User: My target is a DUF3828 domain-containing protein from Pseudoalteromonas phenolica, and I start from a 66-residue minibinder.

Target: MWKNLLFIFLFLSTPLFAKEANSPINTVSSFLESMKSKNYSTASTFILKAELKWLKQSTLPLLKNKEFIESYGIPSLDNNEISSLTDADIFELWSYIALEIRDKSFGSYAPENVLGSIRENDILAHVVVKDIINPEHEALVYTVNLEENTWKIKLPRIIKGTVTISNRVF

Starting binder: MRSFSLSSDELDRLERAYQFYKKLFERYEEQSGGDDDVSPEDVEDFKENFQDIKRLYQEVKAEEER

Predicted complex (target, then binder):
């Protein structure tokens, strides 16, 4: 019957039904859920590989700097221990330094705070997240890029800024 | 005036984080002259994070003094 064709057309016209788990919003939401759960190893899997590579390259010299280590109370590691650190270990370190105590006190990592996204082009998007720590602040924006068919997040601005300054002054 | 229920270990970490960020800020201010190759965005992000940690630390210290 003709009504059966209408149902088939409705199924074909619902691309949102086949909505990929791989979207800018879903990536940021999953990242925030991982951060909220303090699963920094999982959270790091949502970060761009080039950003994690930069983070590790920027961090390894600091781990050999006694003044840096002592300034935050990081355990002294020997060369074998340093060389065995993964991208996830490095991301976890900076999440501990820059984000964890702040998050516990303010509750900033909540996937329900994701407000929406704007795709700038086929490989670049911006995800807007509500800032509940200081309601007078502008909304938070996570930049996401398509990497090997998966949306990935640029390193959080707070981590990147802290790492950059650490390298500048140590 | 609420609800910073931090354990002793968490208070120690907050103190260390504050002192760490304060040291970074002071060193950066001492060395920031003329030819600075650090992006303005990275500097701004750092300063915002320092202010957030400083505010938290000050609130916790105010709570302890009450």
């Amino acid at each position: 019957m003709w009504k059966n064709l209408l149902f088939i057309f409705l199924f074909l016209s619902t691309p949102l039904f086949a909505k990929e788990a791989n979207s800018p919003i879903n990536t940021v939401s999953s990242f925030l859920e991982s951060m909220k759960s303090k699963n920094y190893s999982t959270a790091s899997t949502f970060i761009l590989k080039a950003e994690l590579k930069w983070l590790k390259q920027s961090t390894l010299p600091l781990l050999k700097n006694k003044e840096f280590i002592e300034s935050y109370g990081i355990p002294s590691l020997d060369n074998n221990e340093i060389s065995s650190l993964t991208d996830a270990d490095i991301f976890e370190l900076w999440s501990y330094i820059a984000l964890e105590i702040r998050d516990k006190s303010f509750g900033s990592y909540a996937p329900e705070n994701v407000l929406g996204s704007i795709r700038e082009n086929d490989i670049l998007a911006h995800v807007v997240v509500k800032d509940i720590i200081n309601p007078e602040h502008e909304a938070l924006v996570y930049t996401v890029n398509l990497e090997e068919n998966t949306w990935k997040i640029k390193l959080p601005r707070i981590i990147k800024g802290t790492v950059t300054i650490s390298n500048r002054v140590f | 005036m609420r609800s910073f229920s931090l354990s002793s270990d968490e208070l120690d970490r907050l103190e260390r984080a504050y002192q760490f960020y304060k040291k970074l800020f002071e060193r950066y201010e001492e060395q920031s002259g003329g030819d600075d190759d650090v992006s303005p965005e990275d500097v701004e992000d750092f300063k915002e994070n320092f202010q957030d940690i400083k505010r938290l630390y000050q609130e916790v210290k105010a709570e302890e003094e009450r």

What is the site like?

Reply: It is mostly helical, spanning target residues E67 to Y72, W94 to F106 and R157 to F170, and mixes hydrophobic and charged side chains. Two binder helices lie against it. Below, residues numbered 67 or higher are the target's, and lower ones the binder's. All structures and binding effects here are computed, not measured.

User: Each step mutates the baseline, the best design so far. Do N49M and L56V leave binding better or worse?

Reply: Worse, by prediction. In helix 2, methionine reaches target A98 and R102 but gives up asparagine's I158 contact and hydrogen bond to T162. V56 still meets S105 and F106, so position 49 is the likelier cause.

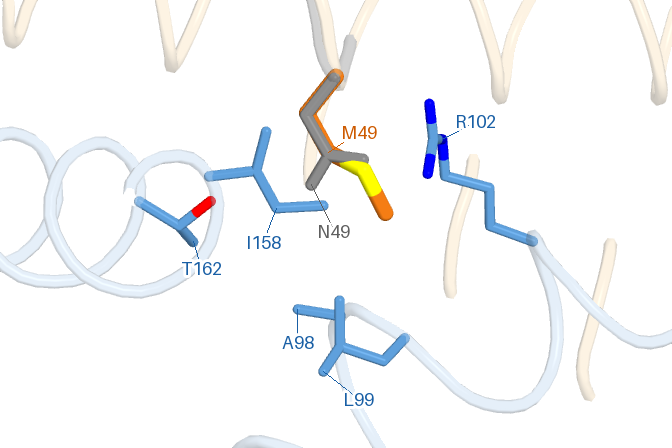
N49M near target A98, R102, I158 and T162, with the old side chain gray, the new one orange and target residues blue. Each close-up shows one of several predicted models, with close polar atoms joined by dashes; the text goes by what most predictions agree on, which may be fewer bonds.

User: Rate F20W with D42M.

Reply: Most likely very harmful, with no reliable complex predicted. F20, in helix 1, nestles among target F68, S71, Y72 and I97, where tryptophan may be too bulky. Methionine also cannot make D42's salt bridge to K160.

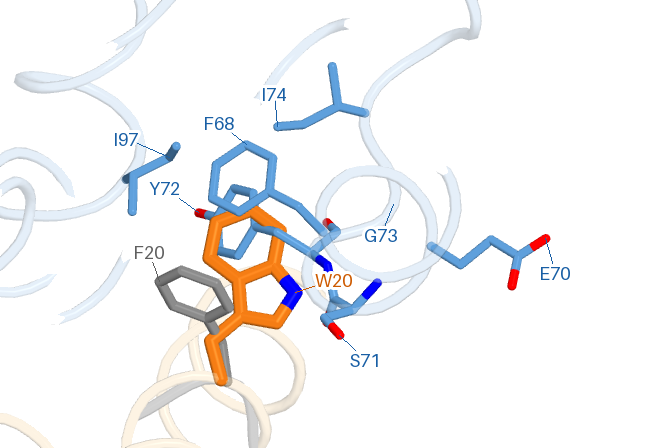
F20W laid onto the baseline's pose, near target F68, S71, Y72 and I97.

User: Is F20H with S32Q harmful or helpful?

Reply: Very harmful, the prediction suggests, and the binder's placement is uncertain. Loop residue S32 only grazes target R168, so I suspect the smaller, polar histidine suits F20's hydrophobic niche poorly.

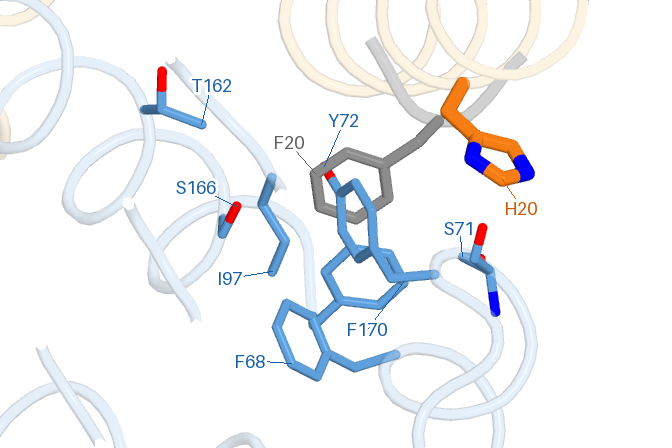
F20H near target F68, S71, Y72 and I97.

User: Do S5N and L6Y compromise binding?

Reply: They don't; they strengthen predicted binding and enter the baseline. In the opening loop, leucine only skims target S105, whereas tyrosine hydrogen-bonds to it and rests against I101 and K104. N5 just brushes K104, so tyrosine probably contributes more, though neither is tested alone.

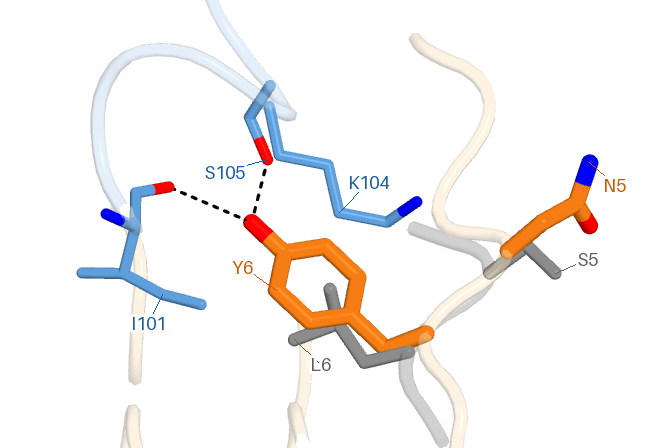
L6Y and S5N near target I101, K104 and S105.

User: Where does Y6F with F20W land relative to the baseline?

Reply: Far below it in predicted binding, with no dependable pose. Phenylalanine lacks the hydroxyl for bonding to target S105, and tryptophan may again crowd the niche at position 20.

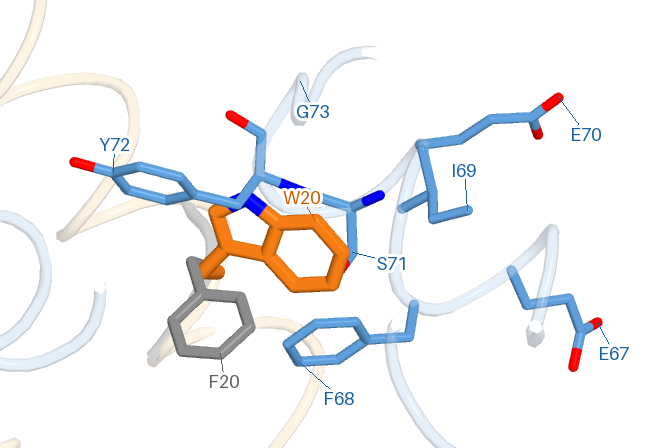
F20W laid onto the baseline's pose, near target F68, S71 and Y72.

User: Are R16L and Q31F better or worse for binding?

Reply: Worse, as modelled. Both sit in helix 1, where L16 preserves the contact with target Y72. F31 leans against R168 but loses glutamine's hydrogen bond to it and the V169 contact, plausibly the costlier change.

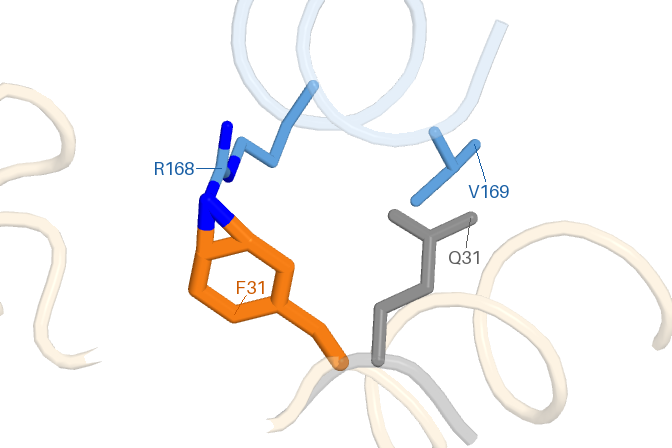
Q31F near target R168 and V169.

User: How would you rate R27F with D36F?

Reply: Strongly harmful to predicted binding. R27, in helix 1, forms a salt bridge with target E67 and a hydrogen bond to V169's backbone, while loop residue D36 pairs with R168. Both rings find contacts, but these apparently cannot replace the polar bonds.

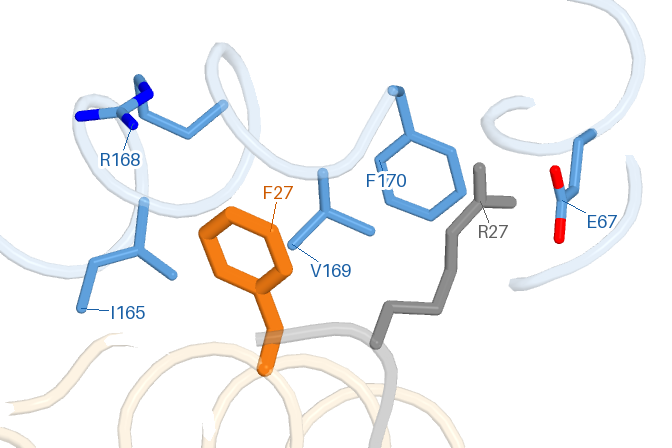
R27F near target E67, R168, V169 and F170.

User: Do Y21N and Q31T harm or help?

Reply: They are predicted to harm greatly. Y21, in helix 1, lies against target T162 and hydrogen-bonds to it, whereas asparagine hardly reaches. T31 bonds to R168 through its backbone but loses V169. Both replacements look too short.

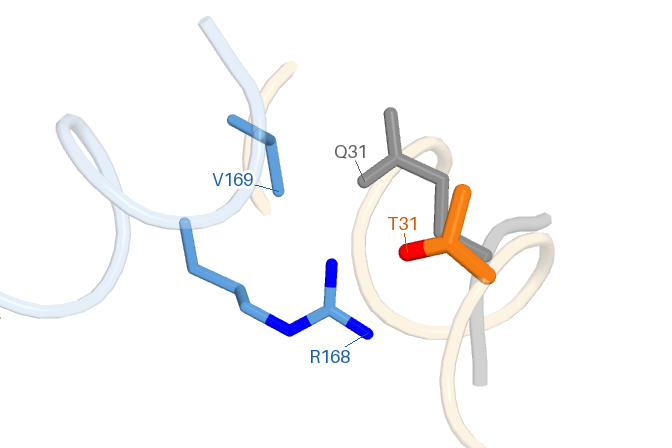
Q31T near target R168 and V169.

User: Tell me if Y6S with R27Q compromises binding.

Reply: Yes, predicted binding suffers badly. Serine makes no lasting contact where tyrosine meets target I101, K104 and S105. Q27 reduces the E67 salt bridge to a hydrogen bond, and loses F170 and the bond to V169's backbone.

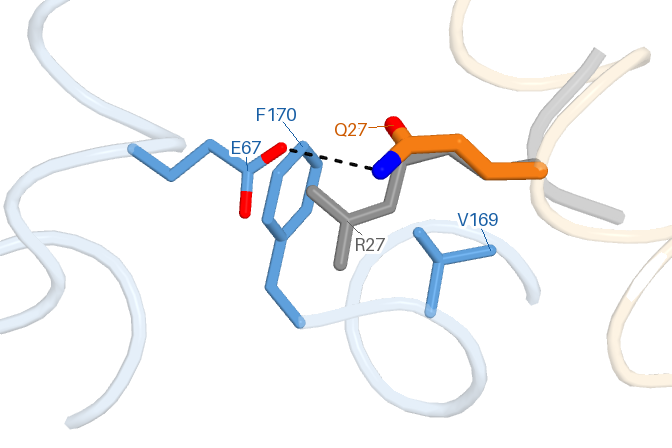
R27Q near target E67, V169 and F170.

User: Where do E10Y and N49L land?

Reply: Far below the baseline, by prediction. In helix 1, Y10 swaps a salt bridge with target K104 for a bond to I101's backbone, and Y6 shifts away from its partners. L49 fits against A98, R102, I158 and T162 but cannot keep asparagine's hydrogen bonds.

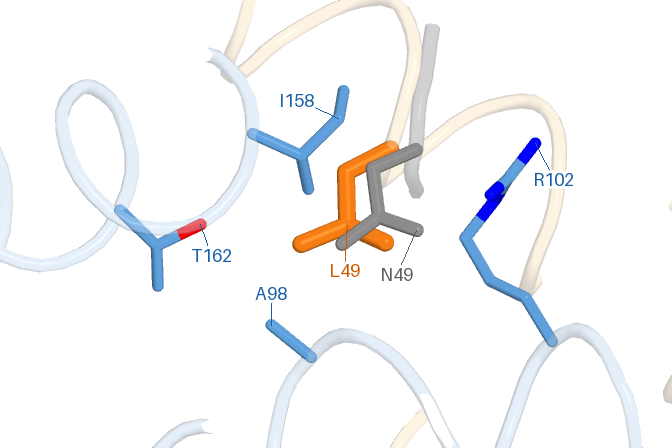
N49L near target A98, R102, I158 and T162.

User: Do R13L and D52M leave binding better or worse?

Reply: Better, as computed, so both join the baseline. L13, in helix 1, drops a salt bridge with target E100 and lies against Y96, E100 and I101. M52, in helix 2, drops one with R102 and spans R102 and F106. Hydrophobic contact seems to outweigh charge pairing here, though the credit cannot be divided.

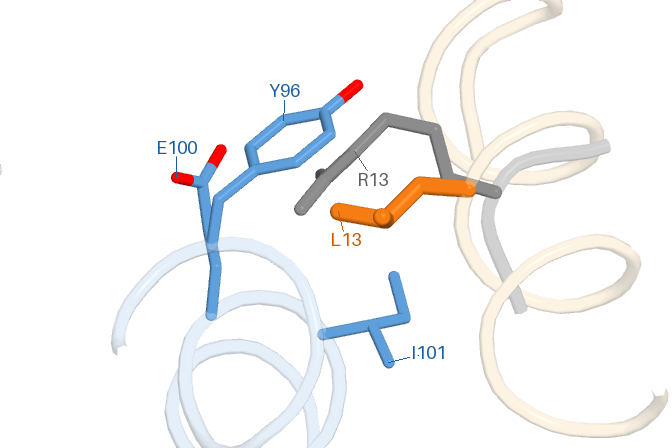
R13L near target Y96, E100 and I101.

User: Rate R27K with Q31L.

Reply: Harmful, most likely, going by the model. Lysine keeps the salt bridge to target E67 but not the bond to V169's backbone. Leucine touches R168 and V169 without glutamine's hydrogen bonds to them.

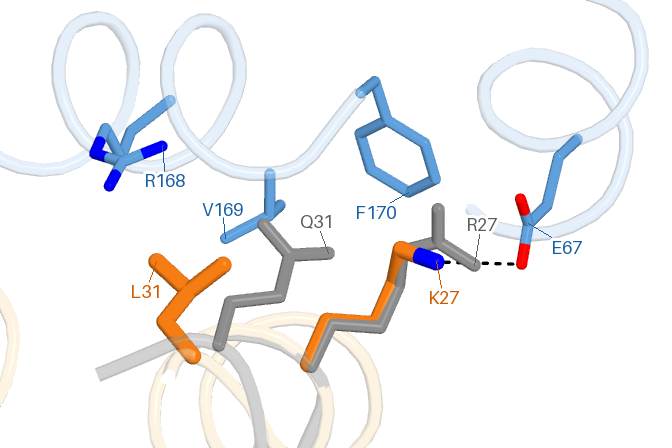
R27K and Q31L near target E67, R168, V169 and F170.

User: Is E10D with R27K harmful or helpful?

Reply: Harmful, the prediction suggests. The shorter D10 forms a salt bridge with target K104 but no longer reaches I101. K27 again misses V169's backbone, so charge alone seems insufficient.

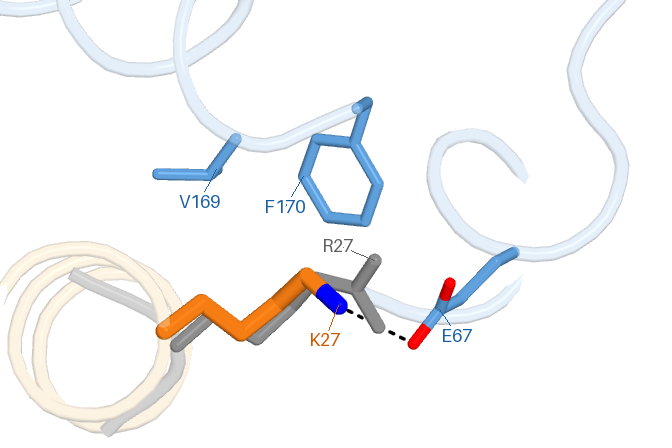
R27K near target E67, V169 and F170.

User: Do A17T and D42Q compromise binding?

Reply: Yes, predicted binding weakens. In helix 1, alanine sits snugly against target I97, while threonine makes only glancing contacts. In helix 2, Q42 keeps the hydrogen bond to T164 but loses the K160 salt bridge.

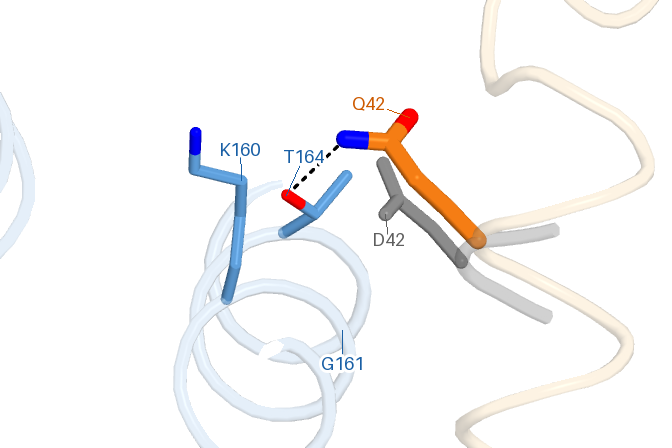
D42Q near target K160, G161 and T164.

User: Where does E10D with D42Q land?

Reply: Far below the baseline in the prediction, which yields no trustworthy pose. Shortening one acid and neutralizing the other may loosen both helices, near target I101 and K160 respectively.

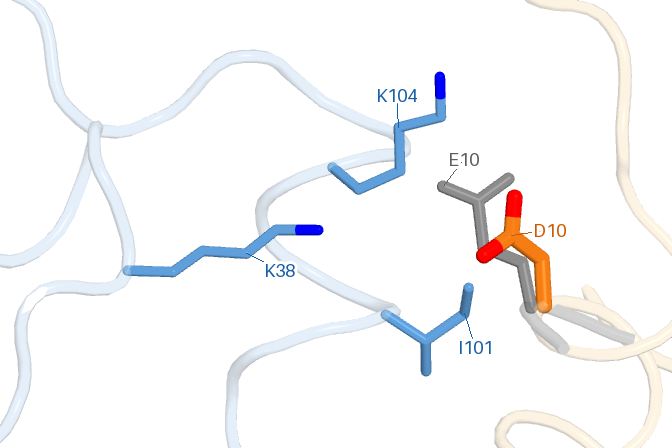
E10D laid onto the baseline's pose, near target I101 and K104.

User: Is binding better or worse with D42Q and N49H?

Reply: Worse, as modelled. Q42 now only skims target K160 and T164. H49 retains asparagine's hydrogen bond to A98's backbone but loses the one to R102.

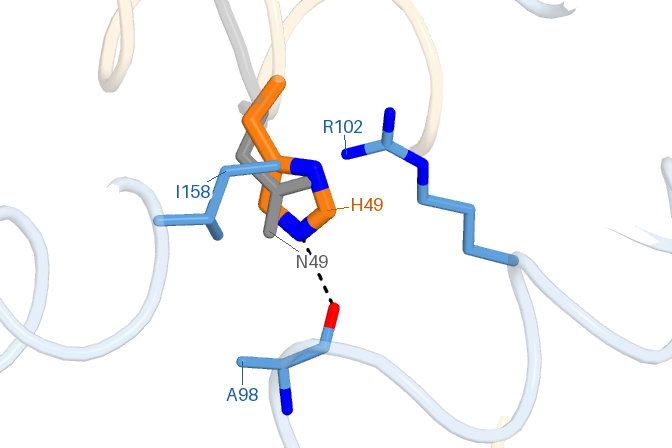
N49H near target A98, R102 and I158.

User: Rate Q31E with L56V.

Reply: Most likely neutral for predicted binding, so the baseline stays. E31 loses target V169 but gains a salt bridge with R168, which may compensate. V56 keeps F106 and releases S105.

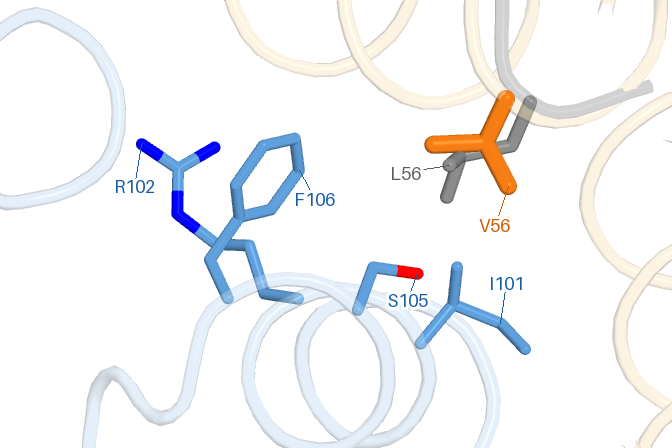
L56V near target S105 and F106.

User: Are E10D and Q31L harmful or helpful?

Reply: Very harmful, the model suggests, and the binder has no settled position. Contacts cannot explain this directly, but earlier D10 loses target I101, and L31 loses the bonds to R168 and V169.

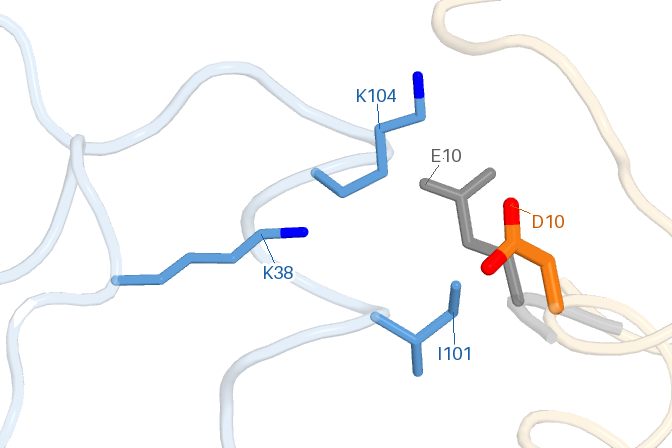
E10D laid onto the baseline's pose, near target I101 and K104.

User: Does Y6F with N49S compromise binding?

Reply: Yes, predicted binding drops. F6 touches target I101 and K104 but cannot hydrogen-bond to S105. The short S49 loses the bonds to A98 and R102 and scarcely reaches I158.

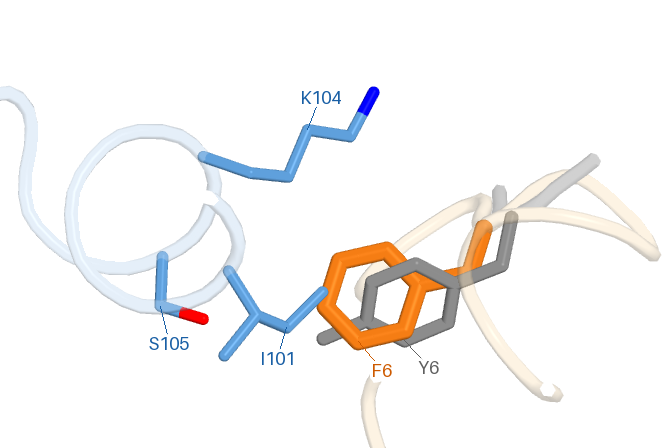
Y6F near target I101, K104 and S105.

User: Which design is best overall?

Reply: The one carrying S5N, L6Y, R13L and D52M. It is predicted to bind far better than the start, with a confidently modelled interface.

Final binder: MRSFNYSSDELDLLERAYQFYKKLFERYEEQSGGDDDVSPEDVEDFKENFQMIKRLYQEVKAEEER

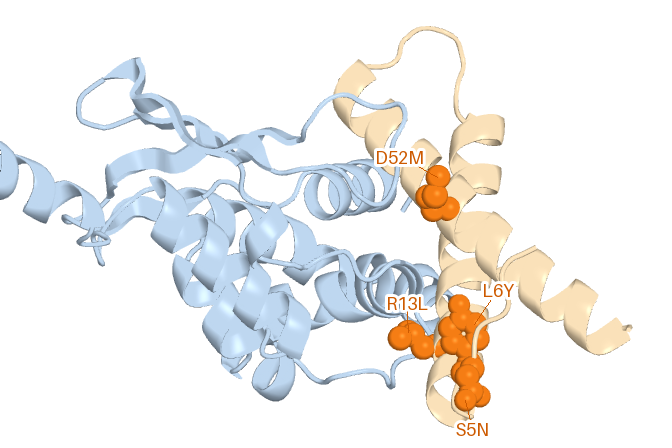
The final complex, with the target pale blue, the binder pale orange and side chains that differ from the start as orange spheres.

User: So what does this target want from a binder?

Reply: Mutations come in pairs, so individual preferences are inferred. The predictions favor phenylalanine at binder position 20, among target F68, Y72 and I97, and hydrophobic side chains at 13 and 52, against Y96, I101 and F106. They favor tyrosines at 6 and 21, bonding to S105 and T162, a small alanine at 17, and glutamate at 10, long enough to reach I101.

Elsewhere they favor specific polar partners: arginine at 27 for E67 and V169's backbone, glutamine or perhaps glutamate at 31 for R168, aspartate at 42 for K160, and asparagine at 49 for A98 and R102. Position 56 appears to tolerate valine. The predictions argue against a larger or more polar ring at 20, shorter side chains at 6, 10 and 21, and hydrophobic replacements at 27, 31, 42 and 49.